The starting design was an 87-residue helical minibinder set against a bacterial aminoglycoside phosphotransferase domain-containing protein. Nothing was measured: all structures and effects on binding were predicted by a model.

Target sequence: MIPDAWSALRGLSIRPAADAGLINTTLVAGDPPRFVVQRVHPVFAPEVHHDIEAITAHLATRGLTTPRLVRADDGALWARDESGGVWRVMDFIPGRTLHRVSSPALAREAAAFVARFHDALDDLTHDYRHIRPGAHDTPLHMERLRDIAFTDTPAPEGPPARDGAPAPDDARALAEAILDAWRTWHGRLDLPPRHCHGDLKISNLRFTEDDRALCLLDLDTLASYPLDVELGDAFRSWCNPTGEDVTDTQFDVPIFAAAVAGYTAVRPFTAEEREALGGAAERIALELAARFCRDAFDDRYFGWDPTRFPSRVAHNLHRARGQLSLALSARRQRPLLERALLEHPRR

Starting design: DEEEDEELERLMRAIEARAVMSDALFKEDFNDDDARELVRKFKEFGFSAEDLEQQYNKIMDALDRFLDDEEGRRMDDAFDLAEAIWE

Predicted complex (target, then binder):
Amino acid sequence: MIPDAWSALRGLSIRPAADAGLINTTLVAGDPPRFVVQRVHPVFAPEVHHDIEAITAHLATRGLTTPRLVRADDGALWARDESGGVWRVMDFIPGRTLHRVSSPALAREAAAFVARFHDALDDLTHDYRHIRPGAHDTPLHMERLRDIAFTDTPAPEGPPARDGAPAPDDARALAEAILDAWRTWHGRLDLPPRHCHGDLKISNLRFTEDDRALCLLDLDTLASYPLDVELGDAFRSWCNPTGEDVTDTQFDVPIFAAAVAGYTAVRPFTAEEREALGGAAERIALELAARFCRDAFDDRYFGWDPTRFPSRVAHNLHRARGQLSLALSARRQRPLLERALLEHPRR
Amino acid sequence: DEEEDEELERLMRAIEARAVMSDALFKEDFNDDDARELVRKFKEFGFSAEDLEQQYNKIMDALDRFLDDEEGRRMDDAFDLAEAIWE
């Protein structure tokens, strides 16, 4: 259970967080709330806490609110329980969590905060201790899809091991469509890395009751990434009004334009960044389509809803079609996205 | 009030079960003894084999962007072993 390493927790009520993420265990201590208490999933090495401390200390010197780590009584940033599980404590930050970008005004506010986060870190020198290689390596994911769908080397043939169903004949056709869309994608892949959050879904921002952004949460993904990876993934998420489970989606250009306006009011893009960002959300959507489609041949990584679909493969092909549809919608609207990126911020 | 305390206890059990499963299935050297311990703990929490699969699907769906191929395959293989031992 929670290790007895923080005397500040003694006597406090402990309960699940209302909007807890699924990867880490998240509890709230105190009534009224005083602390967030988390058990960290082992996919995140404990060394991530040194990255969190370095980033949050720097952000504090720039006046940004952060979920600061509360040191254990011995000064450590984390402690282990009896089973070796890693635990941490952070200050509780009041506010609310949103799950959709419901308006251009919200997109502008969220993107402006992300820009303040990026700007505040521009002068930080920090060597990241927790590194997850290959994140959003689109060419690698496309190569993997091509290899498993079309190579002479035997993949596990026929049905996925767990559900027994054979890969549908149309899975190869979908793989061809995704790979063709990638082959004809144009844009830059060569932006320099910079300090990034690494997971900018809207639910990772904390908001006031009147929808002002307060801080970014879930700092386990802090990394040095190119800006188009960071913002491409954010825009893929924010500008998809129907979510991943819908196969006929439209990329939301008003949300995109508002986000660009909010971001650039704080941090203007360079010419190179503007050139990369026009295709960034499309690229990340194609990457995710490839990952879901690959599941039809290997049946790994993704959960599924057996109340809605006959198999894991069927559900994840449905997701792959949705991401391809989103990507192609962004492609069709590329001139509007590029126009938004060339406009000066309004005051 | 007593109903709120019972709901809280159920929520805490579900969270603990998910944490136990996540840690166990992520082990590189997951073996039969690990599988038996995981199944024993899930039964102690009052969960069914269907609950085991439901929690596994949620965990894998959340982890998808962080796992490499080898890690994902190992977790799937570990889950399959635990499921087989359950029966």
């Amino acid at each position: 259970m929670i290790p007895d390493a923080w005397s500040a927790l003694r006597g406090l009520s402990i309960r699940p967080a209302a909007d807890a993420g699924l990867i880490n265990t998240t509890l709230v201590a105190g009534d009224p709330p005083r602390f967030v208490v988390q058990r960290v999933h082992p996919v995140f090495a404990p060394e991530v806490h040194h990255d969190i401390e370095a980033i949050t200390a720097h952000l504090a010197t720039r006046g940004l609110t952060t979920p600061r780590l509360v040191r254990a009584d011995d000064g450590a940033l984390w402690a282990r329980d009896e089973s070796g599980g890693v635990w941490r404590v952070m200050d509780f930050i009041p506010g609310r969590t949103l799950h959709r970008v419901s308006s251009p005004a919200l997109a502008r506010e969220a993107a402006a905060f992300v820009a303040r986060f990026h700007d505040a870190l521009d002068d930080l020198t920090h060597d990241y201790r927790h590194i997850r290689p290959g994140a959003h390596d689109t060419p690698l994911h496309m190569e993997r899809l091509r290899d498993i769908a079309f190579t002479d080397t035997p993949a596990p043939e026929g049905p996925p091991a767990r559900d027994g169903a054979p890969a549908p004949d149309d899975a190869r056709a979908l793989a061809e469509a995704i790979l063709d869309a990638w082959r004809t994608w144009h844009g830059r892949l060569d932006l320099p890395p910079r300090h990034c959050h690494g997971d900018l879904k809207i639910s990772n921002l904390r908001f006031t009751e009147d929808d002002r952004a307060l801080c970014l949460l879930d700092l386990d993904t802090l990394a040095s990434y190119p800006l188009d990876v960071e913002l491409g993934d954010a825009f893929r998420s924010w500008c998809n009004p129907t979510g991943e489970d819908v196969t006929d989606t439209q990329f939301d250009v008003p949300i995109f334009a508002a986000a660009v306006a909010g971001y650039t009011a704080v941090r203007p893009f360079t010419a190179e960044e503007r050139e990369a960002l026009g295709g960034a959300a499309e690229r990340i959507a194609l990457e995710l389509a490839a990952r879901f489609c690959r599941d039809a041949f290997d049946d790994r990584y993704f959960g599924w809803d057996p109340t809605r679909f006959p198999s894991r493969v069927a559900h994840n092909l449905h997701r792959a079609r949705g991401q391809l549809s989103l990507a192609l919608s962004a492609r069709r609207q590329r001139p509007l996205l590029e126009r938004a990126l060339l406009e000066h911020p309004r005051r | 009030d007593e109903e709120e305390d019972e709901e809280l206890e159920r929520l805490m059990r579900a969270i603990e079960a998910r944490a136990v499963m996540s840690d166990a299935l992520f082990k590189e050297d997951f073996n039969d003894d690990d599988a038996r311990e995981l199944v024993r703990k899930f039964k102690e929490f009052g969960f069914s084999a269907e609950d085991l699969e439901q929690q596994y699907n949620k965990i894998m769906d959340a982890l998808d962007r962080f796992l490499d191929d080898e890690e994902g395959r190992r977790m799937d293989d570990a889950f399959d072993l635990a499921e087989a031992i359950w029966e």

Residues below belong to the binder unless marked as the target's. Helix 1 ran from target R15 and P16, past target R39, to target H41, P42 and V43. Helix 3 laid A62, L63 and F66 against target I23, while acidic side chains on helix 4 paired with target arginines. Each variant was made from, and compared with, the best design so far, called the baseline.

## Variant 1: D80E

With D80E, the binder was predicted to match the baseline, which was kept. D80 in helix 4 had no stable partner. The longer glutamate formed a salt bridge with target R300, apparently to little effect.

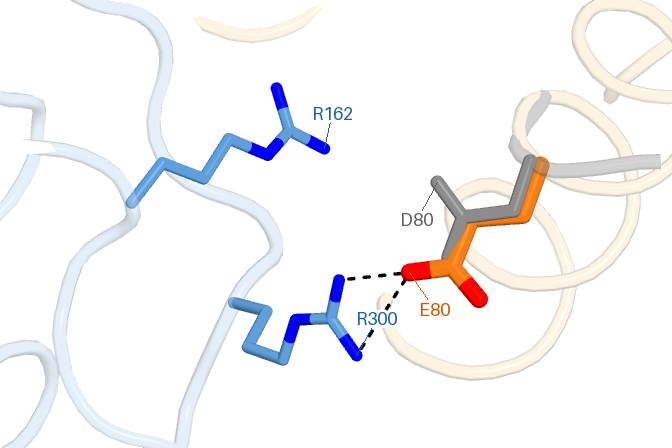
D80E with target R162 and R300, showing the old side chain in gray, the new in orange and target residues in blue. Here and below, any dashes link polar atoms that lie close in one sampled model; some don't hold up in repeat predictions, and the text doesn't count them.

## Variant 2: L8I, R18K, A62M, L67M

The binder carrying L8I, R18K, A62M and L67M underperformed the baseline in predicted binding and was dropped. K18 hydrogen-bonded to the backbone of target L22 and I23, M62 extended to target G21, and M67 met target Y301. However, the β-branched I8 lost leucine's packing against target R15 and P16, which may have outweighed those additions.

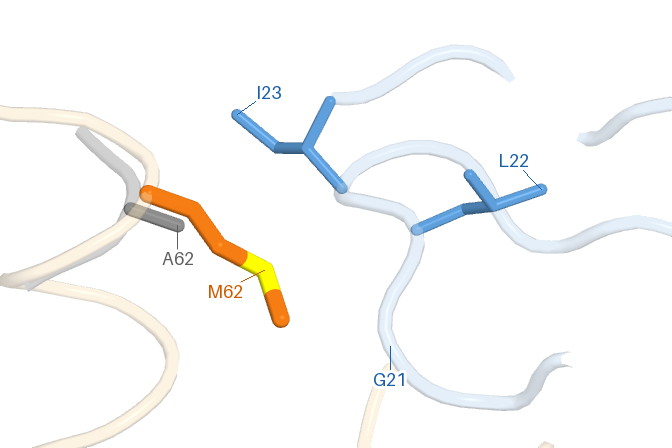
A62M with target G21, L22 and I23.

## Variant 3: S22H

In the S22H variant, modelled recognition of the target was about equal to the baseline's, and the edit was not retained. Serine had only grazed target H41. Histidine packed against it and hydrogen-bonded to both it and the backbone of target L22, perhaps merely repaying the cost of shedding water.

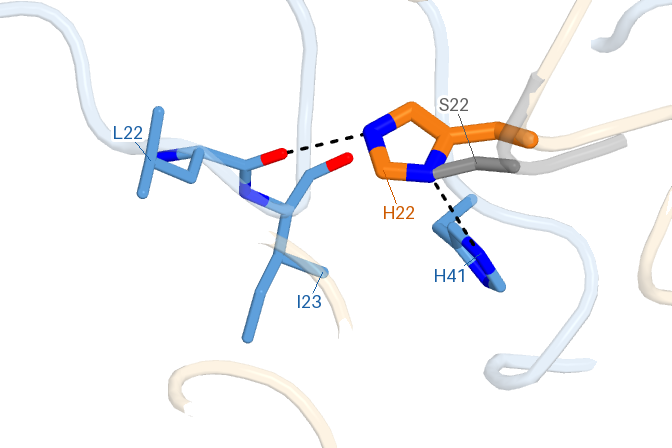
S22H with target L22, I23 and H41.

## Variant 4: L63F

The outcome of L63F was no real change in predicted binding, so leucine stayed. Both side chains lay against target I23, H41 and V43. The patch accepted the ring, but nearby contacts shifted: D64 lost target R291 and F302, while R65 paired with target E244.

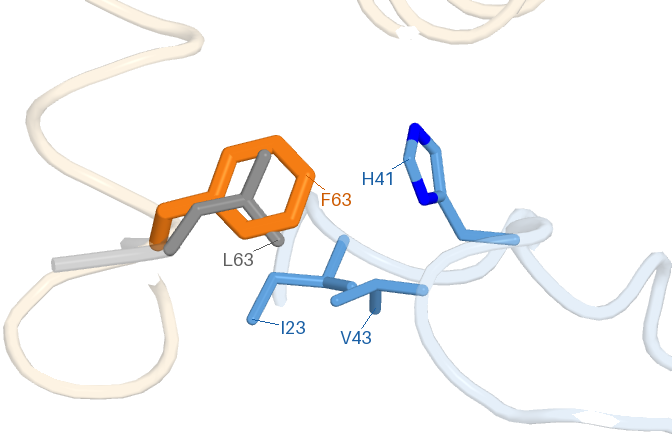
L63F with target I23, H41 and V43.

## Variant 5: E16I, F26S, R73E

When E16I, F26S and R73E were combined, the baseline remained by far the better predicted binder. Position 16 lost a faint contact with target M1. Serine kept only target P42 of the patch that F26 had covered, and reversing the charge at 73 removed a salt bridge to target D298. The loss could not be assigned to one edit.

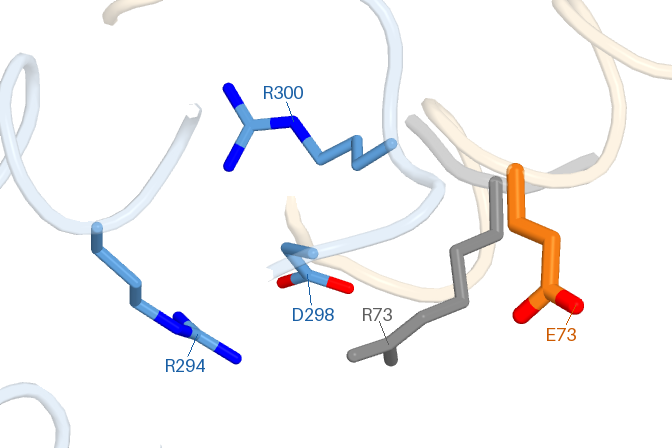
R73E with target R294, D298 and R300.

## Variant 6: M12L

The binder carrying M12L matched the baseline in computed binding and was set aside. Methionine had rested on target P16 and L27, whereas leucine rested on target R15 and P16, apparently an even exchange of nonpolar packing along helix 1.

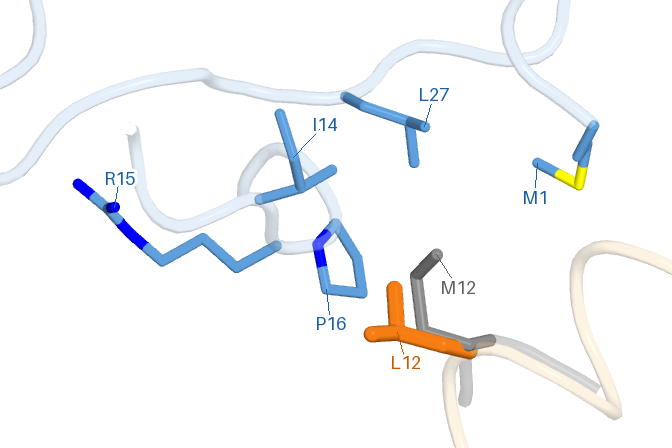
M12L with target M1, I14, R15, P16 and L27.

## Variant 7: E16M, F26L, E71Y

In the variant with E16M, F26L and E71Y, predicted recognition was far poorer than in the baseline, which stood. The edits removed a glutamate near target M1, the ring covering target H41, P42 and V43, and the charge paired with target R132. The binder could not be placed reliably, so its new contacts were unknown.

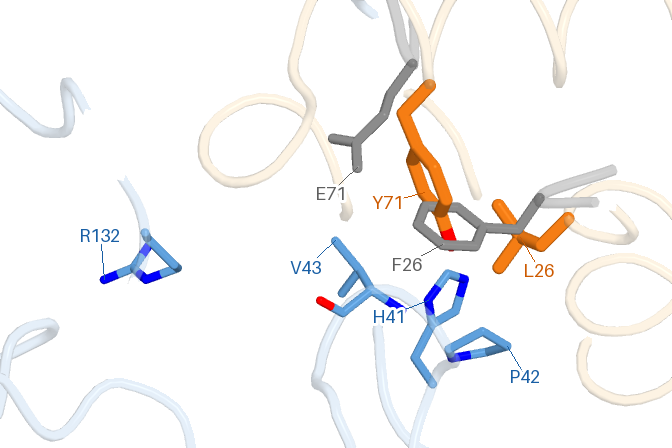
F26L and E71Y with target H41, P42, V43 and R132.

## Variant 8: A19I

The outcome of A19I was a gain in predicted binding, and this variant became the baseline. Alanine in helix 1 had contacted only target R39. Isoleucine gave up a backbone hydrogen bond there but packed against target T25, R39 and W87, suggesting that its larger hydrophobic side chain filled unused space.

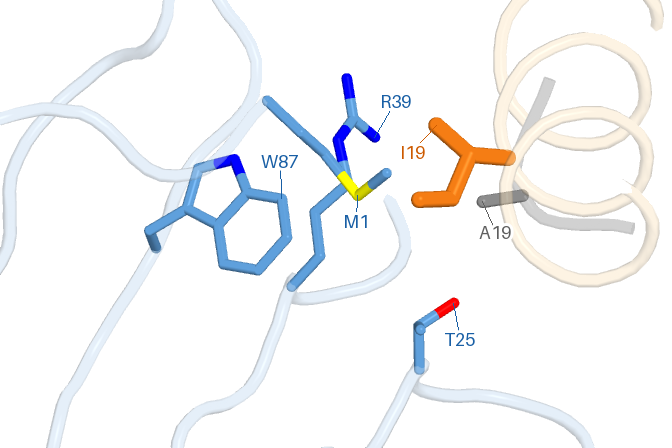
A19I with target M1, T25, R39 and W87.

## Variant 9: E70D

With E70D, the binder was expected to match the baseline, and the edit was left out. Neither acid at this helix 4 position made lasting contact with the target, which probably explained why length mattered little.

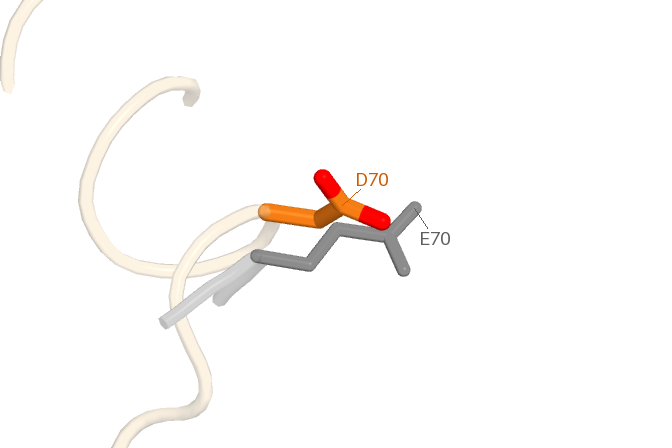
E70D, with no target residue near enough to be drawn.

## Variant 10: L11Q, N57H, D64S, D80Q

The binder carrying L11Q, N57H, D64S and D80Q outperformed the baseline in modelled binding and replaced it. Where N57 had touched target G303, histidine packed against target W304 and hydrogen-bonded to it. Q11 still met target P16, S64 preserved the contacts with target R291 and F302, and Q80 lost a salt bridge to target R162. H57 was a plausible contributor, but its effect was not isolated.

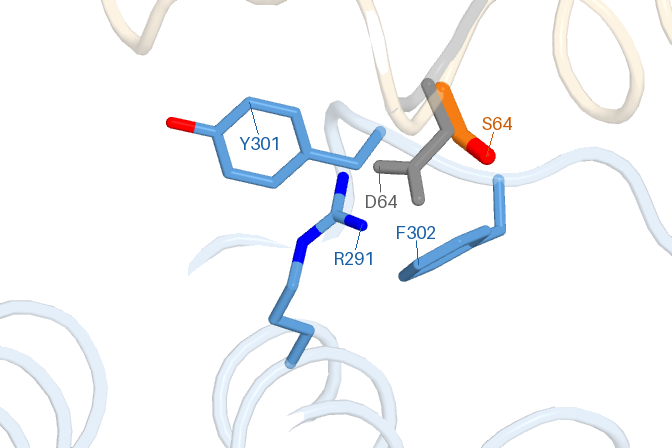
D64S with target R291, Y301 and F302.

## Variant 11: I15A, I59L, G72A

In the variant with I15A, I59L and G72A, predicted recognition improved over the baseline, and all three edits were carried forward. A15 surrendered most of isoleucine's packing against target P16, T25 and L27, while position 59 remained marginal. Glycine at 72 had brushed target R300, whereas alanine rested on target Y301. That contact and alanine's preference for helices may have helped, though the edits were not separated.

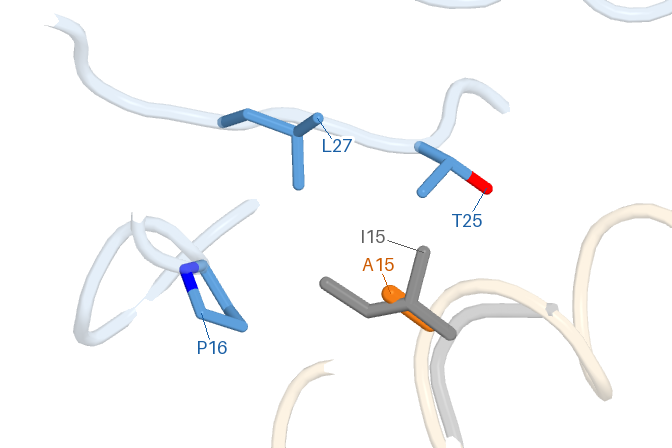
I15A with target P16, T25 and L27.

## Variant 12: R18Q, D23V, S64Y, E71R

The outcome of R18Q, D23V, S64Y and E71R was a large loss of predicted binding, and the baseline stood. Q18 hydrogen-bonded to the backbone of target L22, and Y64 added packing against target L288. However, the salt bridges from D23 to target R39 and from E71 to target R132 disappeared. Removing acids from these basic sites was a likely, though unproven, cause.

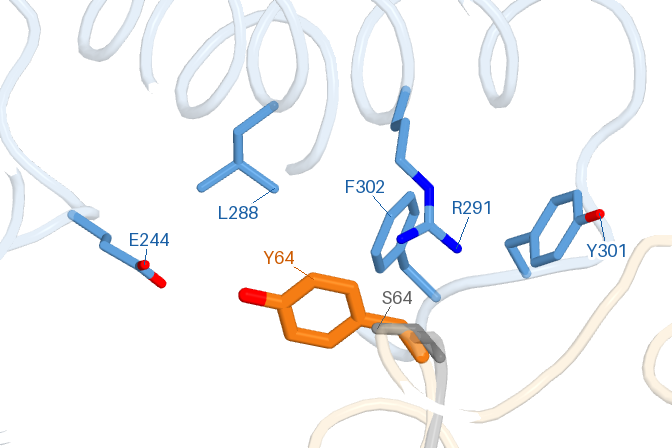
S64Y with target E244, L288, R291, Y301 and F302.

## Variant 13: D76E

With D76E, predicted binding stayed level with the baseline, so aspartate was kept. It had bridged target R162 and R312 from helix 4. Glutamate held only target R312, suggesting that the double pairing was dispensable.

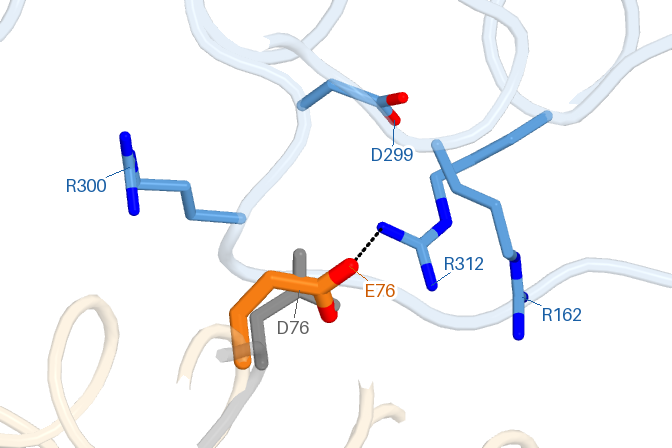
D76E with target R162, D299, R300 and R312.

## Variant 14: F26S, D76E, E83K

The binder carrying F26S, D76E and E83K matched the baseline in computed binding and was not adopted. S26 again lost target H41 and V43, E76 retained only target R312, and position 83 stayed out of contact. The ring at 26 thus seemed unnecessary in this background, cautioning against blaming F26S alone for variant 5.

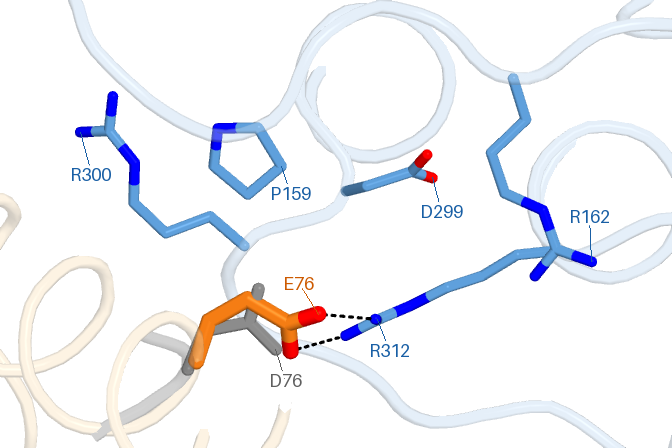
D76E with target P159, R162, D299, R300 and R312.

## Variant 15: M60R, D61N, R65Q, D76Y

In the variant with M60R, D61N, R65Q and D76Y, modelled recognition was about equal to that of the baseline, which was kept. Salt bridges from positions 61, 65 and 76 vanished, although N61 hydrogen-bonded to target R319. Where methionine had touched only target Y301, R60 lay along target Y301 to G303 and hydrogen-bonded to the backbone of target R300, possibly compensating.

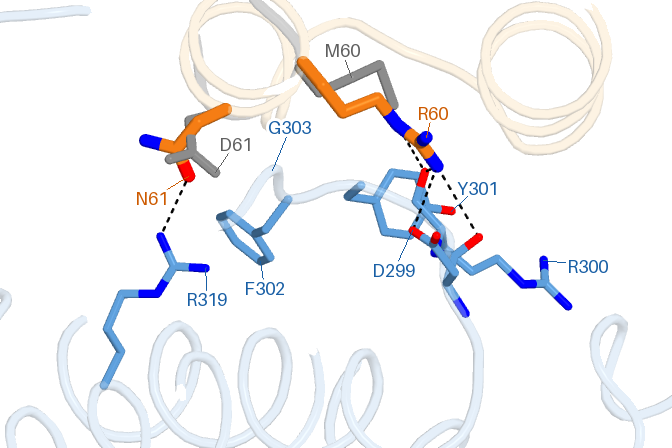
M60R and D61N with target D299, R300, Y301, F302, G303 and R319.

## Variant 16: K58Q

The outcome of K58Q was no real change in predicted binding, and lysine stayed. Both side chains only skimmed target L22 from helix 3, so the charge there appeared to matter little.

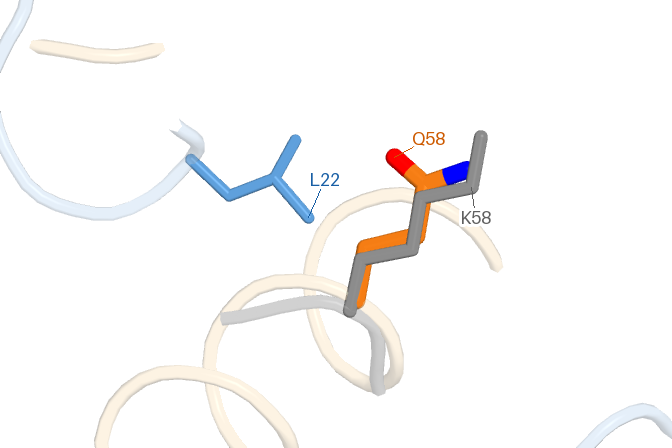
K58Q with target L22.

## Variant 17: R73E

With R73E, the binder was predicted to match the baseline, which remained in place. Arginine had packed against target R300 despite their like charges, whereas glutamate scarcely reached it. Relief of repulsion may have balanced the lost packing.

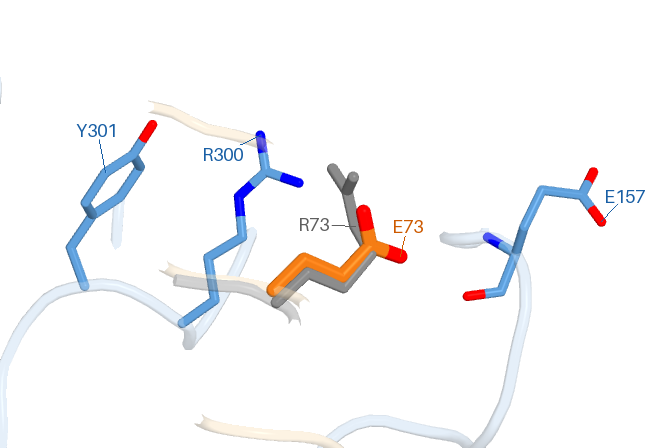
R73E with target E157, R300 and Y301.

## The resulting design and the target's preferences

The best design was variant 11, which carried L11Q, I15A, A19I, N57H, I59L, D64S, G72A and D80Q and was predicted to bind far better than the start.

Final design: DEEEDEELERQMRAAEARIVMSDALFKEDFNDDDARELVRKFKEFGFSAEDLEQQYHKLMDALSRFLDDEEARRMDDAFQLAEAIWE

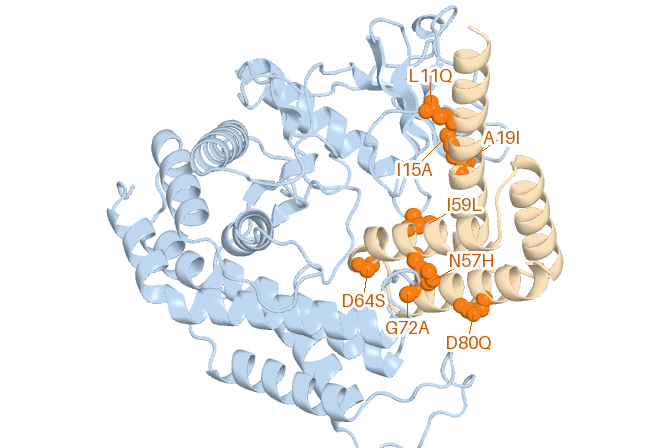
The final complex, with the target in pale blue, the binder in pale orange and side chains that differ from the start as orange spheres.

The predictions favored hydrophobic packing flanked by acids facing target arginines. The clearest preference was for isoleucine over alanine at 19, against target T25, R39 and W87, the only gain traced to one edit. On helix 3, nonpolar A62, L63 and F66 covered target I23 and its surroundings, although F66 was never varied. H57 against target W304 and A72 against target Y301 were each favored as part of a group of edits. Positions 12 and 63 each accepted another hydrophobic side chain.

The predictions also favored keeping D23 opposite target R39, E71 opposite target R132, and E16 near target M1. Every variant that replaced one of these acids fared far worse, though always alongside other edits, and the light contact of E16 offered little explanation. Replacing them appeared best avoided, as did, more tentatively, disturbing the packing of L8. Extra polar contacts at 22 or 80 brought no predicted gain, and the charges at 58, 61, 65, 73 and 76 could be changed in the combinations tried without evident cost.